User: What is the starting design, and how does it sit on its target?

Expert: It is a nanobody against a thermonuclease family protein from Bacillus cereus. All structures and binding outcomes here are predictions, with no affinity measurements behind them.

User: Here are the sequences, each numbered sequentially rather than by an antibody scheme.

Target: MDGDTIIVDNKGQEKKVRMLLLDTPESVKPNEAPMPYRKEASHYTKQLLEGKTVELVYDKGQKQDHYQRDLAYVFLNRKCVESEILREGLGVVRYVKEPNTTLYEDFKQAQEEEKKEKKGVWSKNGYVTQKGKETSYN

Starting nanobody: EVQLQASGGGLVQAGGSLRLSCAASRSLSSFMTMGWYRQAPGKQRELVASIVNGASASYPDSVKGRFAISRDNAENTVYLQMNSLKPEDTAVYYCNTIDSNSQEFWGQGTQVTVSS

Computed backbone of the complex, before any changes:
């Protein structure tokens, strides 16, 4: 489990869920330096969701990726988890591909607010680059 | 601030229908989730309809197939269509919205009474 990928128990079966429109810092390979804020993002998502029941909301497009992860928005008590991660500055809006873009404008607004306040990943000069609808780490 | 005005309750015979309305003081597009709760005397408040903006609606089994949530963005109004009403549906009904900051907003209740 990392900041944008969780494992849920669905009626006795484990499912990997990749949160739509969100990219959190992660450790990509064993021999690379960890991305700044990787542990903070992973820890936040774990603390928020561990032991909790979540609702998966699928969008209009592809439901799973090639790694058999469900592609969904994650809600806890009717509140959007991706929005909360974005507001903590622990993720960015990324992988914006139609038609799985229903919540893009909401997430973009949350991201822009945190960018203005220079929270989390936005506090590190040159770390985050925005290009069109995509935001990425340098 | 956000104001939600719920209306449309009343007395109806079992098997009948009612449509509840919830008028919002700002655009519905500013909310991420919208829904309806109900509370009967002596019981806990329960969710009876929920919709994520731009996505599908969800319902508990007790009302699934009988209740439908919808919205009219031009009127800034969320609706609850209640069909095949039963005496067990008697309660005060509340509308609720949650914005992208996870702030919750609640309407005043509207009484629905279903007689035998």
């Amino acid at each position: 489990m990392d900041g944008d990928t969780i494992i849920v128990d669905n009626k006795g079966q484990e499912k990997k869920v990749r949160m739509l429109l969100l990219d959190t810092p992660e450790s990509v390979k064993p021999n690379e330096a960890p991305m700044p804020y990787r542990k903070e993002a992973s820890h936040y998502t774990k603390q928020l969701l561990e032991g909790k029941t979540v609702e998966l909301v699928y969008d209009k497009g592809q439901k799973q990726d090639h790694y058999q992860r469900d592609l969904a928005y994650v809600f806890l008590n009717r509140k959007c988890v991706e929005s909360e991660i974005l507001r903590e500055g622990l993720g960015v809006v990324r992988y914006v591909k139609e038609p799985n873009t229903t919540l893009y404008e909401d997430f973009k607004q949350a991201q822009e607010e945190e960018k203005k306040e220079k929270k989390g990943v936005w506090s590190k000069n040159g770390y985050v680059t925005q290009k069109g609808k995509e935001t990425s780490y340098n | 601030e956000v104001q939600l005005q719920a209306s449309g309750g009343g007395l109806v015979q079992a098997g009948g229908s009612l449509r509840l309305s919830c008028a919002a003081s700002r655009s519905l597009s500013s909310f991420m989730t919208m829904g309806w709760y109900r509370q009967a005397p002596g019981k806990q408040r329960e969710l009876v309809a929920s919709i994520v903006n731009g996505a599908s609606a969800s319902y508990p089994d007790s009302v699934k197939g009988r209740f439908a949530i919808s919205r009219d963005n031009a009127e800034n109004t969320v609706y609850l269509q209640m069909n095949s009403l039963k005496p067990e549906d008697t309660a005060v009904y509340y509308c609720n919205t949650i914005d992208s900051n996870s702030q919750e907003f609640w309407g005043q209740g509207t009484q629905v009474t279903v007689s035998s």

Expert: The nanobody surrounds the target's loop residue R78 with T33, M34, Y37, L47, S50, N96 and I98. Its CDR1 and CDR2 cover target F75, while CDR3 reaches target K79 and the helical E84 and R87. This design is our first template, the best so far, against which a candidate is judged.

User: Take the CDR1 mutations T to D at position 33 and G to E at position 35. T33 lies on target F75 and hydrogen-bonds to the R78 backbone; G35 only grazes R78.

Expert: The pair is predicted to be strongly deleterious, and no reliable pose emerges. Acids might seem to suit an arginine, but burying charge in a crowded site is probably costly.

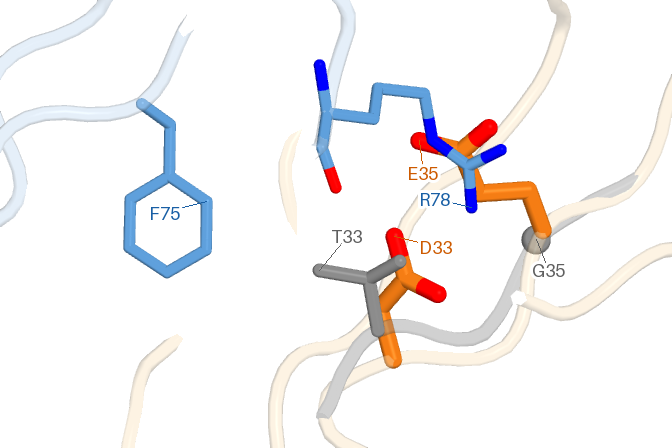
T to D at position 33 and G to E at position 35, overlaid on the template pose near target F75 and R78, with old side chains gray, new ones orange and target residues blue. Only one of the repeated predictions is pictured each time, with dashes for its possible hydrogen bonds; the description keeps to bonds found in a majority of the models.

User: In CDR3, what about S to A at position 100, N to L at position 101 and S to I at position 102? The old residues at 100 and 101 contact target R87, while S102 touches K79 and hydrogen-bonds to E84.

Expert: Predicted binding is improved, and this becomes the template. A100 meets target D106 and makes a backbone hydrogen bond to S83. L101 rests on target R87, Q109 and A110, and I102 on K79, S83 and E84. Long charged side chains have nonpolar stems, which plausibly welcome this aliphatic cover.

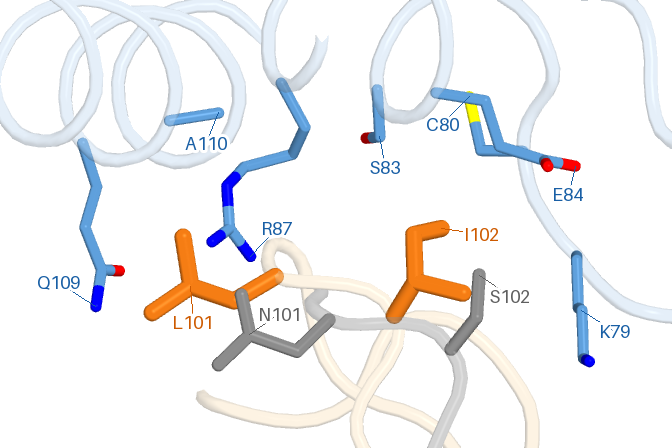
S to I at position 102 and N to L at position 101, near target K79, S83, E84, R87 and A110.

User: What of G to L at position 54 in CDR2 and T to N at position 97 in CDR3? Neither old residue has a lasting target contact.

Expert: This is a predicted gain, and both mutations enter the template. L54 reaches target V57, D59, Y73 and T102, while N97 stays off the target. Covering that partly hydrophobic patch is the likelier cause, though the two are not tested separately.

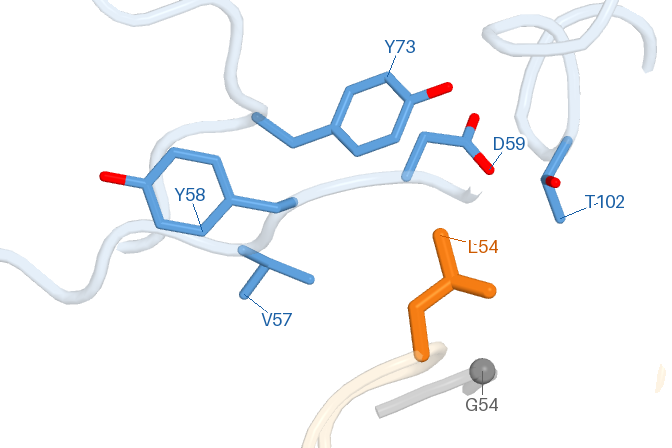
G to L at position 54, near target V57, D59, Y73 and T102.

User: Suppose we make L to G at position 54 and L to R at position 101. L54 covers that patch, and L101 rests on target R87 and A110.

Expert: Predicted binding is reduced, so both leucines stay. G54 leaves the patch bare, and R101 trades its contacts for a salt bridge to target E113. The ion pair apparently cannot repay the lost packing.

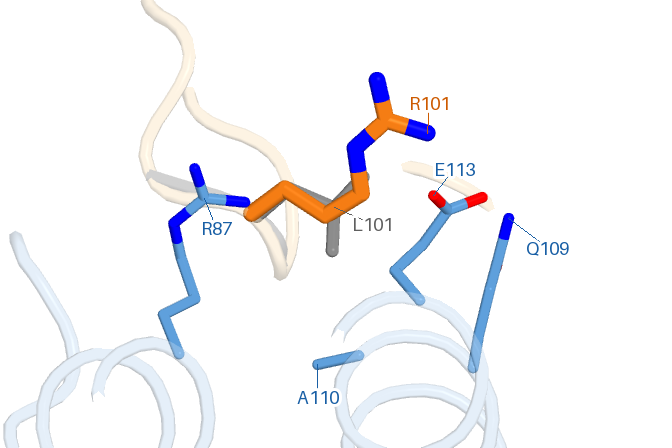
L to R at position 101, near target R87, A110 and E113.

User: Consider T to G at position 33, L to F at position 101 and I to V at position 102. T33 holds target R78, L101 touches R87 and A110, and I102 lies along K79, S83 and E84.

Expert: A large predicted loss follows, with no dependable pose. Shrinking two contact residues while enlarging another may spoil the fit, but the blame cannot be divided.

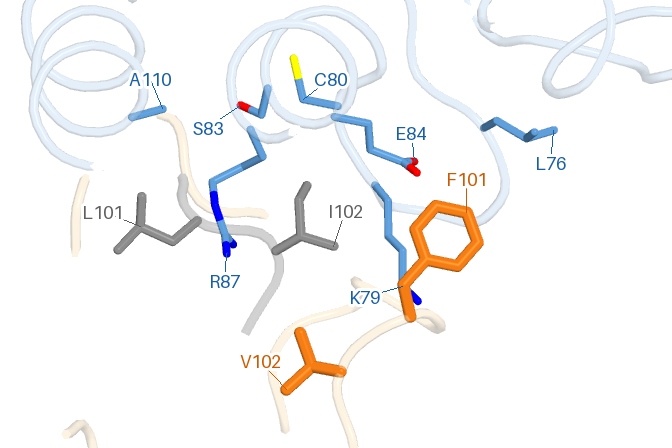
L to F at position 101 and I to V at position 102, overlaid on the template pose near target K79, E84 and R87.

User: How do M to T at position 32 and E to W at position 104 fare? M32 nestles against target C80, L103, D106 and F107; E104 forms a salt bridge with K79.

Expert: They are predicted to be strongly deleterious, leaving the pose uncertain. Threonine lacks methionine's reach and tryptophan cannot form the salt bridge; either could matter.

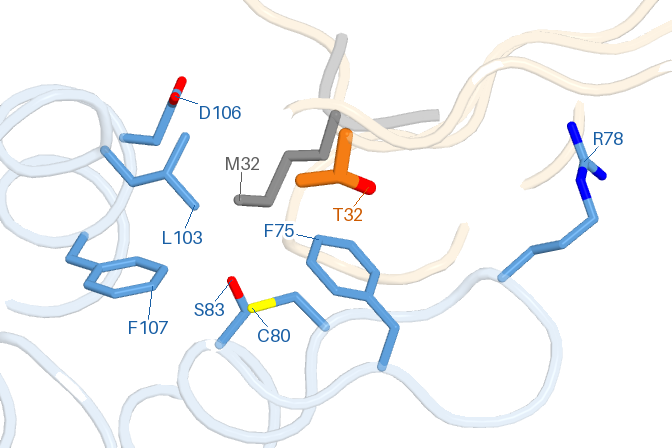
M to T at position 32, overlaid on the template pose near target C80, L103, D106 and F107.

User: And T to N at position 33, A to V at position 100 and L to Y at position 101? The old residues contact target R78, S83 with D106, and R87 with A110, respectively.

Expert: Predicted binding is sharply reduced. N33 adds a hydrogen bond to target R78 and Y101 reaches E113, but V100 loses its bond to S83, and binder M34 and S50 lose theirs to R78. The larger side chains may shift the nanobody enough to disturb existing bonds.

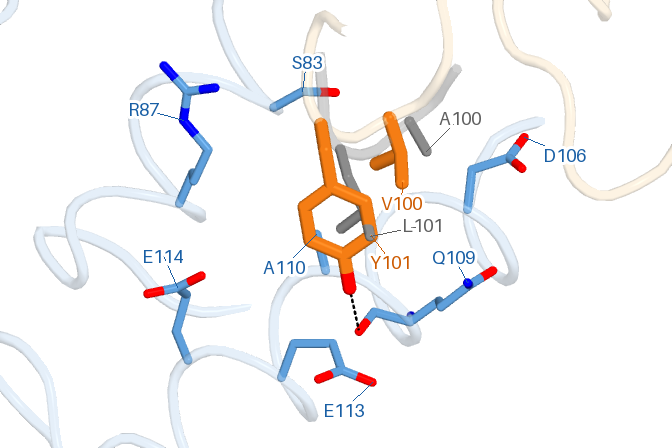
L to Y at position 101 and A to V at position 100, near target S83, R87, D106 and E113.

User: Try G to D at position 35, L to A at position 101 and I to F at position 102. G35 brushes target R78, while L101 and I102 cover the stretch from K79 to R87.

Expert: The predicted loss is large, and no convincing pose forms. Alanine offers less surface, phenylalanine may be too bulky, and aspartate may crowd the site around target R78.

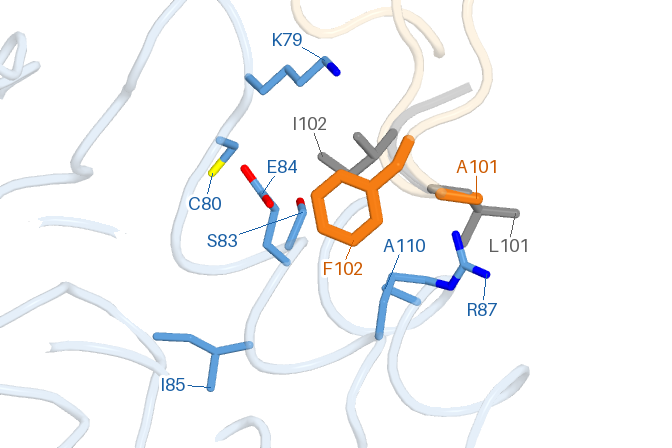
I to F at position 102 and L to A at position 101, overlaid on the template pose near target K79, E84 and R87.

User: What happens with V to M at position 52 and L to W at position 101? V52 sits on target F75, and L101 on R87 and A110.

Expert: This candidate is predicted to be highly deleterious, without a trustworthy pose. Both residues remain hydrophobic but grow, suggesting that shape matters as well as nonpolar area.

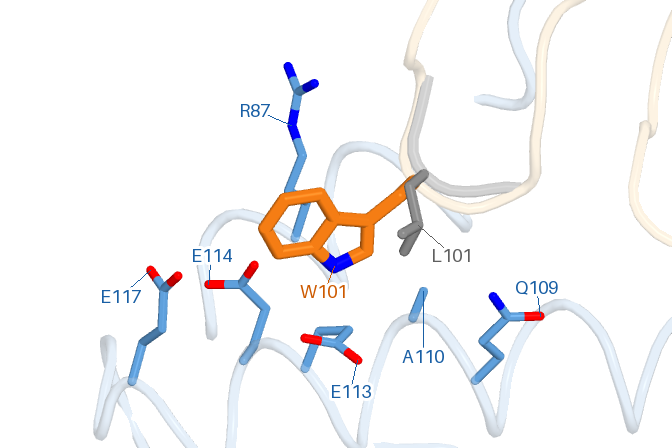
L to W at position 101, near target R87, A110 and E113.

User: Take M to A at position 32 and L to N at position 101. M32 touches target C80, L103, D106 and F107, and L101 leans on R87 and A110.

Expert: Predicted binding falls steeply, and the placement is unreliable. Both mutations remove nonpolar surface, probably loosening CDR1 and CDR3 together.

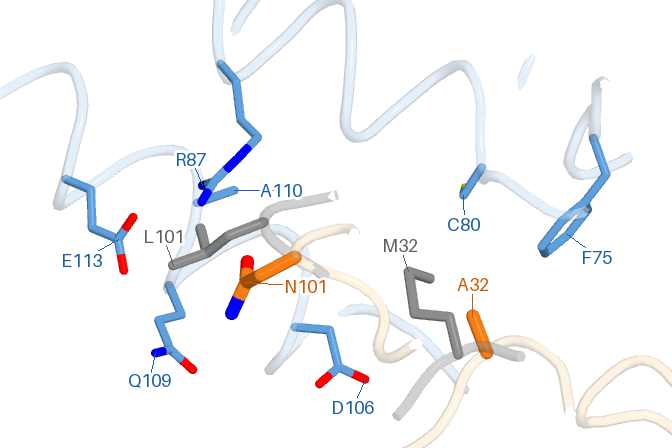
L to N at position 101 and M to A at position 32, near target C80, R87, D106 and A110.

User: How about S to D at position 50 and A to D at position 100? S50 hydrogen-bonds to target R78; A100 contacts S83 and D106.

Expert: That is a large predicted loss, with no settled pose. D100 would face the like-charged target D106, and D50 may fit poorly where a small hydroxyl serves R78.

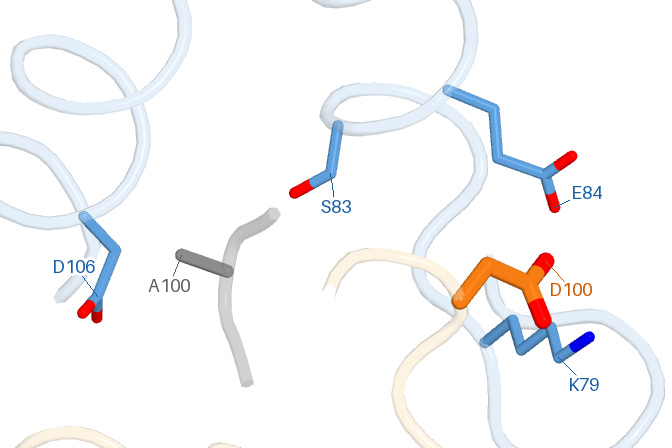
A to D at position 100, overlaid on the template pose near target S83, E84 and D106.

User: Consider M to L at position 32 and V to T at position 52. M32 lies against target C80, L103, D106 and F107, and V52 against F75.

Expert: Though conservative, the pair is predicted to be strongly deleterious and yields no credible pose. Leucine's branching might fit badly where methionine can bend, but no contacts are available to show which mutation is responsible.

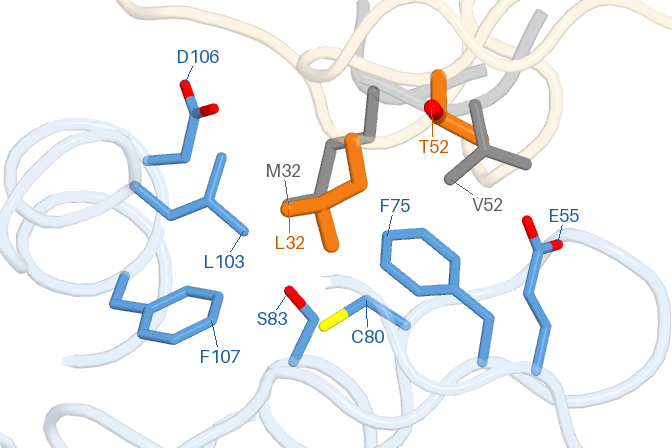
M to L at position 32 and V to T at position 52, near target F75, C80, D106 and F107.

User: What about T to I at position 33 and S to G at position 50? Both old residues hydrogen-bond to target R78, T33 to its backbone.

Expert: Predicted binding is greatly reduced, with the pose in doubt. Both hydroxyls disappear, which plausibly leaves target R78 short of polar partners.

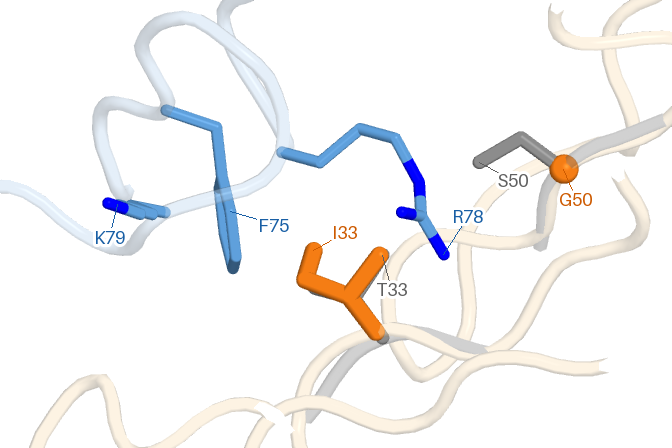
T to I at position 33 and S to G at position 50, overlaid on the template pose near target F75, R78 and K79.

User: Try S to L at position 29, A to G at position 100 and L to F at position 101. S29 skims target D106, A100 contacts S83 and D106, and L101 meets R87 and A110.

Expert: The result is a large predicted loss and no well-defined pose. Glycine may loosen CDR3, and an aromatic at 101 again accompanies a loss, though never as the sole mutation.

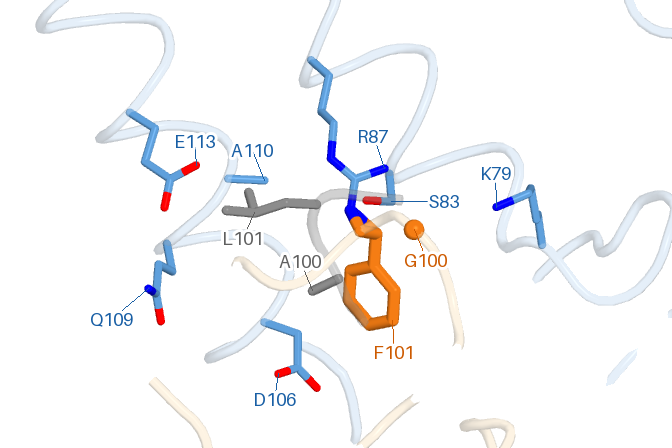
L to F at position 101 and A to G at position 100, near target S83, R87, D106 and A110.

User: What of M to Q at position 32 and N to K at position 53? M32 rests on target C80, L103, D106 and F107, and N53 on L103.

Expert: The pair is predicted to be beneficial and joins the template. Q32 hydrogen-bonds to target S83 and D106, while K53 keeps the L103 contact and adds a salt bridge to D106. Binder A100 loses its bond to S83. Glutamine has roughly methionine's reach, unlike threonine, alanine or leucine, which may explain its fit, but lysine could supply much of the gain.

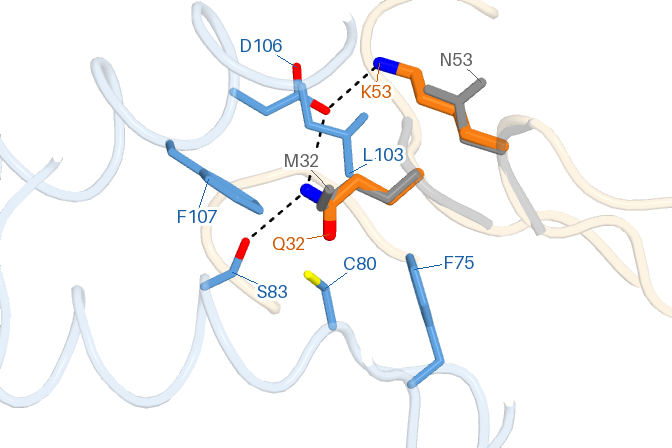
M to Q at position 32 and N to K at position 53, near target S83, L103 and D106.

User: And V to T at position 52 with A to T at position 57? V52 touches target F75, while binder A57 has no consistent contact.

Expert: Predicted binding is improved, and both mutations carry forward. T52 only brushes target E55, V57 and F75, and T57 grazes E55, so their own contacts explain little. Binder T33, S50 and L54 gain packing while contacts with target K79 thin and M34 loses its bond to R78, suggesting a small resettling. T52 is thus tolerated here, despite the earlier loss alongside L32.

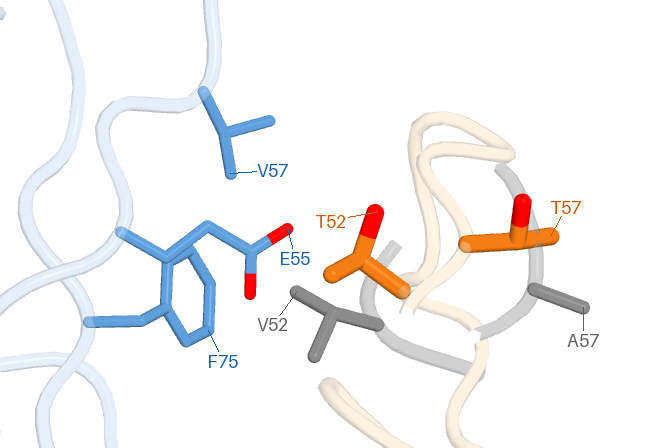
V to T at position 52 and A to T at position 57, near target E55, V57 and F75.

User: Take T to D at position 33 and L to Q at position 101. T33 contacts target F75 and R78; L101 covers R87, Q109 and A110.

Expert: These are predicted to be strongly deleterious, with no reliable pose. Aspartate would put charge against the target F75 ring, and glutamine would make a nonpolar contact polar; both may contribute.

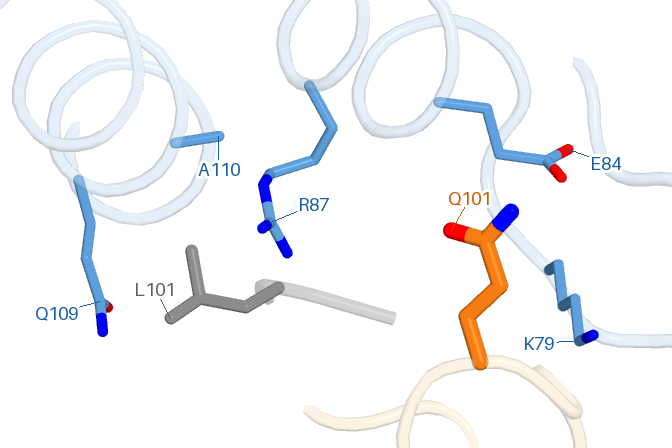
L to Q at position 101, overlaid on the template pose near target R87, Q109 and A110.

User: How do M to L at position 34 and L to N at position 101 compare? M34 only grazes target R78, while L101 rests on R87, Q109 and A110.

Expert: They give a predicted loss, so the template stands. L34 still grazes target R78. N101 keeps the backbone hydrogen bond to R87 but loses the packing, the likely cost, even though binder I98 and E104 regain contact with K79.

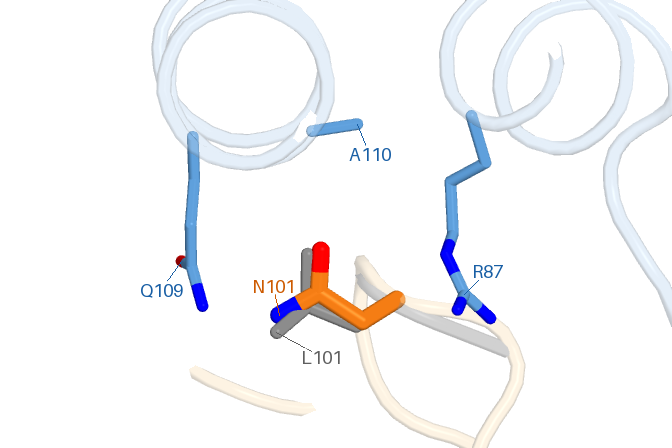
L to N at position 101, near target R87, Q109 and A110.

User: Which design is best overall?

Expert: It is the template carrying Q32, T52, K53, L54, T57, N97, A100, L101 and I102. Its predicted binding is far better than the starting design's, and its interface is modelled with confidence.

Final nanobody: EVQLQASGGGLVQAGGSLRLSCAASRSLSSFQTMGWYRQAPGKQRELVASITKLASTSYPDSVKGRFAISRDNAENTVYLQMNSLKPEDTAVYYCNNIDALIQEFWGQGTQVTVSS

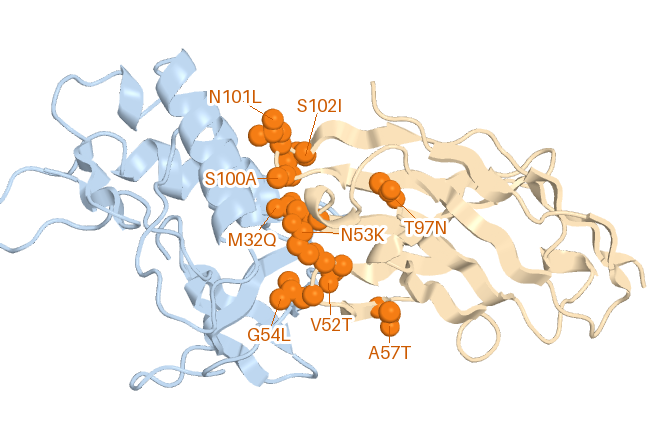
The whole final complex, with the target pale blue, the binder pale orange and side chains that differ from the start as orange spheres.

User: What does this target want from a binder?

Expert: The predictions favor enclosing target R78 with hydrogen bonds from binder T33, Y37, S50 and N96, backed by packing from L47 and I98. Around that center, they favor medium aliphatic side chains: L54 on the patch by target V57 and Y73, L101 on R87, Q109 and A110, and I102 along K79, S83 and E84. Target D106 suits a long polar Q32, a positive K53 and a small A100, while target K79 pairs with binder E104.

They disfavor acids at binder positions 33, 35, 50 and 100, shorter or branched residues at 32, losing the hydroxyls at 33 and 50, and replacing L101 with aromatic, polar or tiny residues. Every candidate combines mutations, so these preferences are inferences from patterns rather than isolated effects.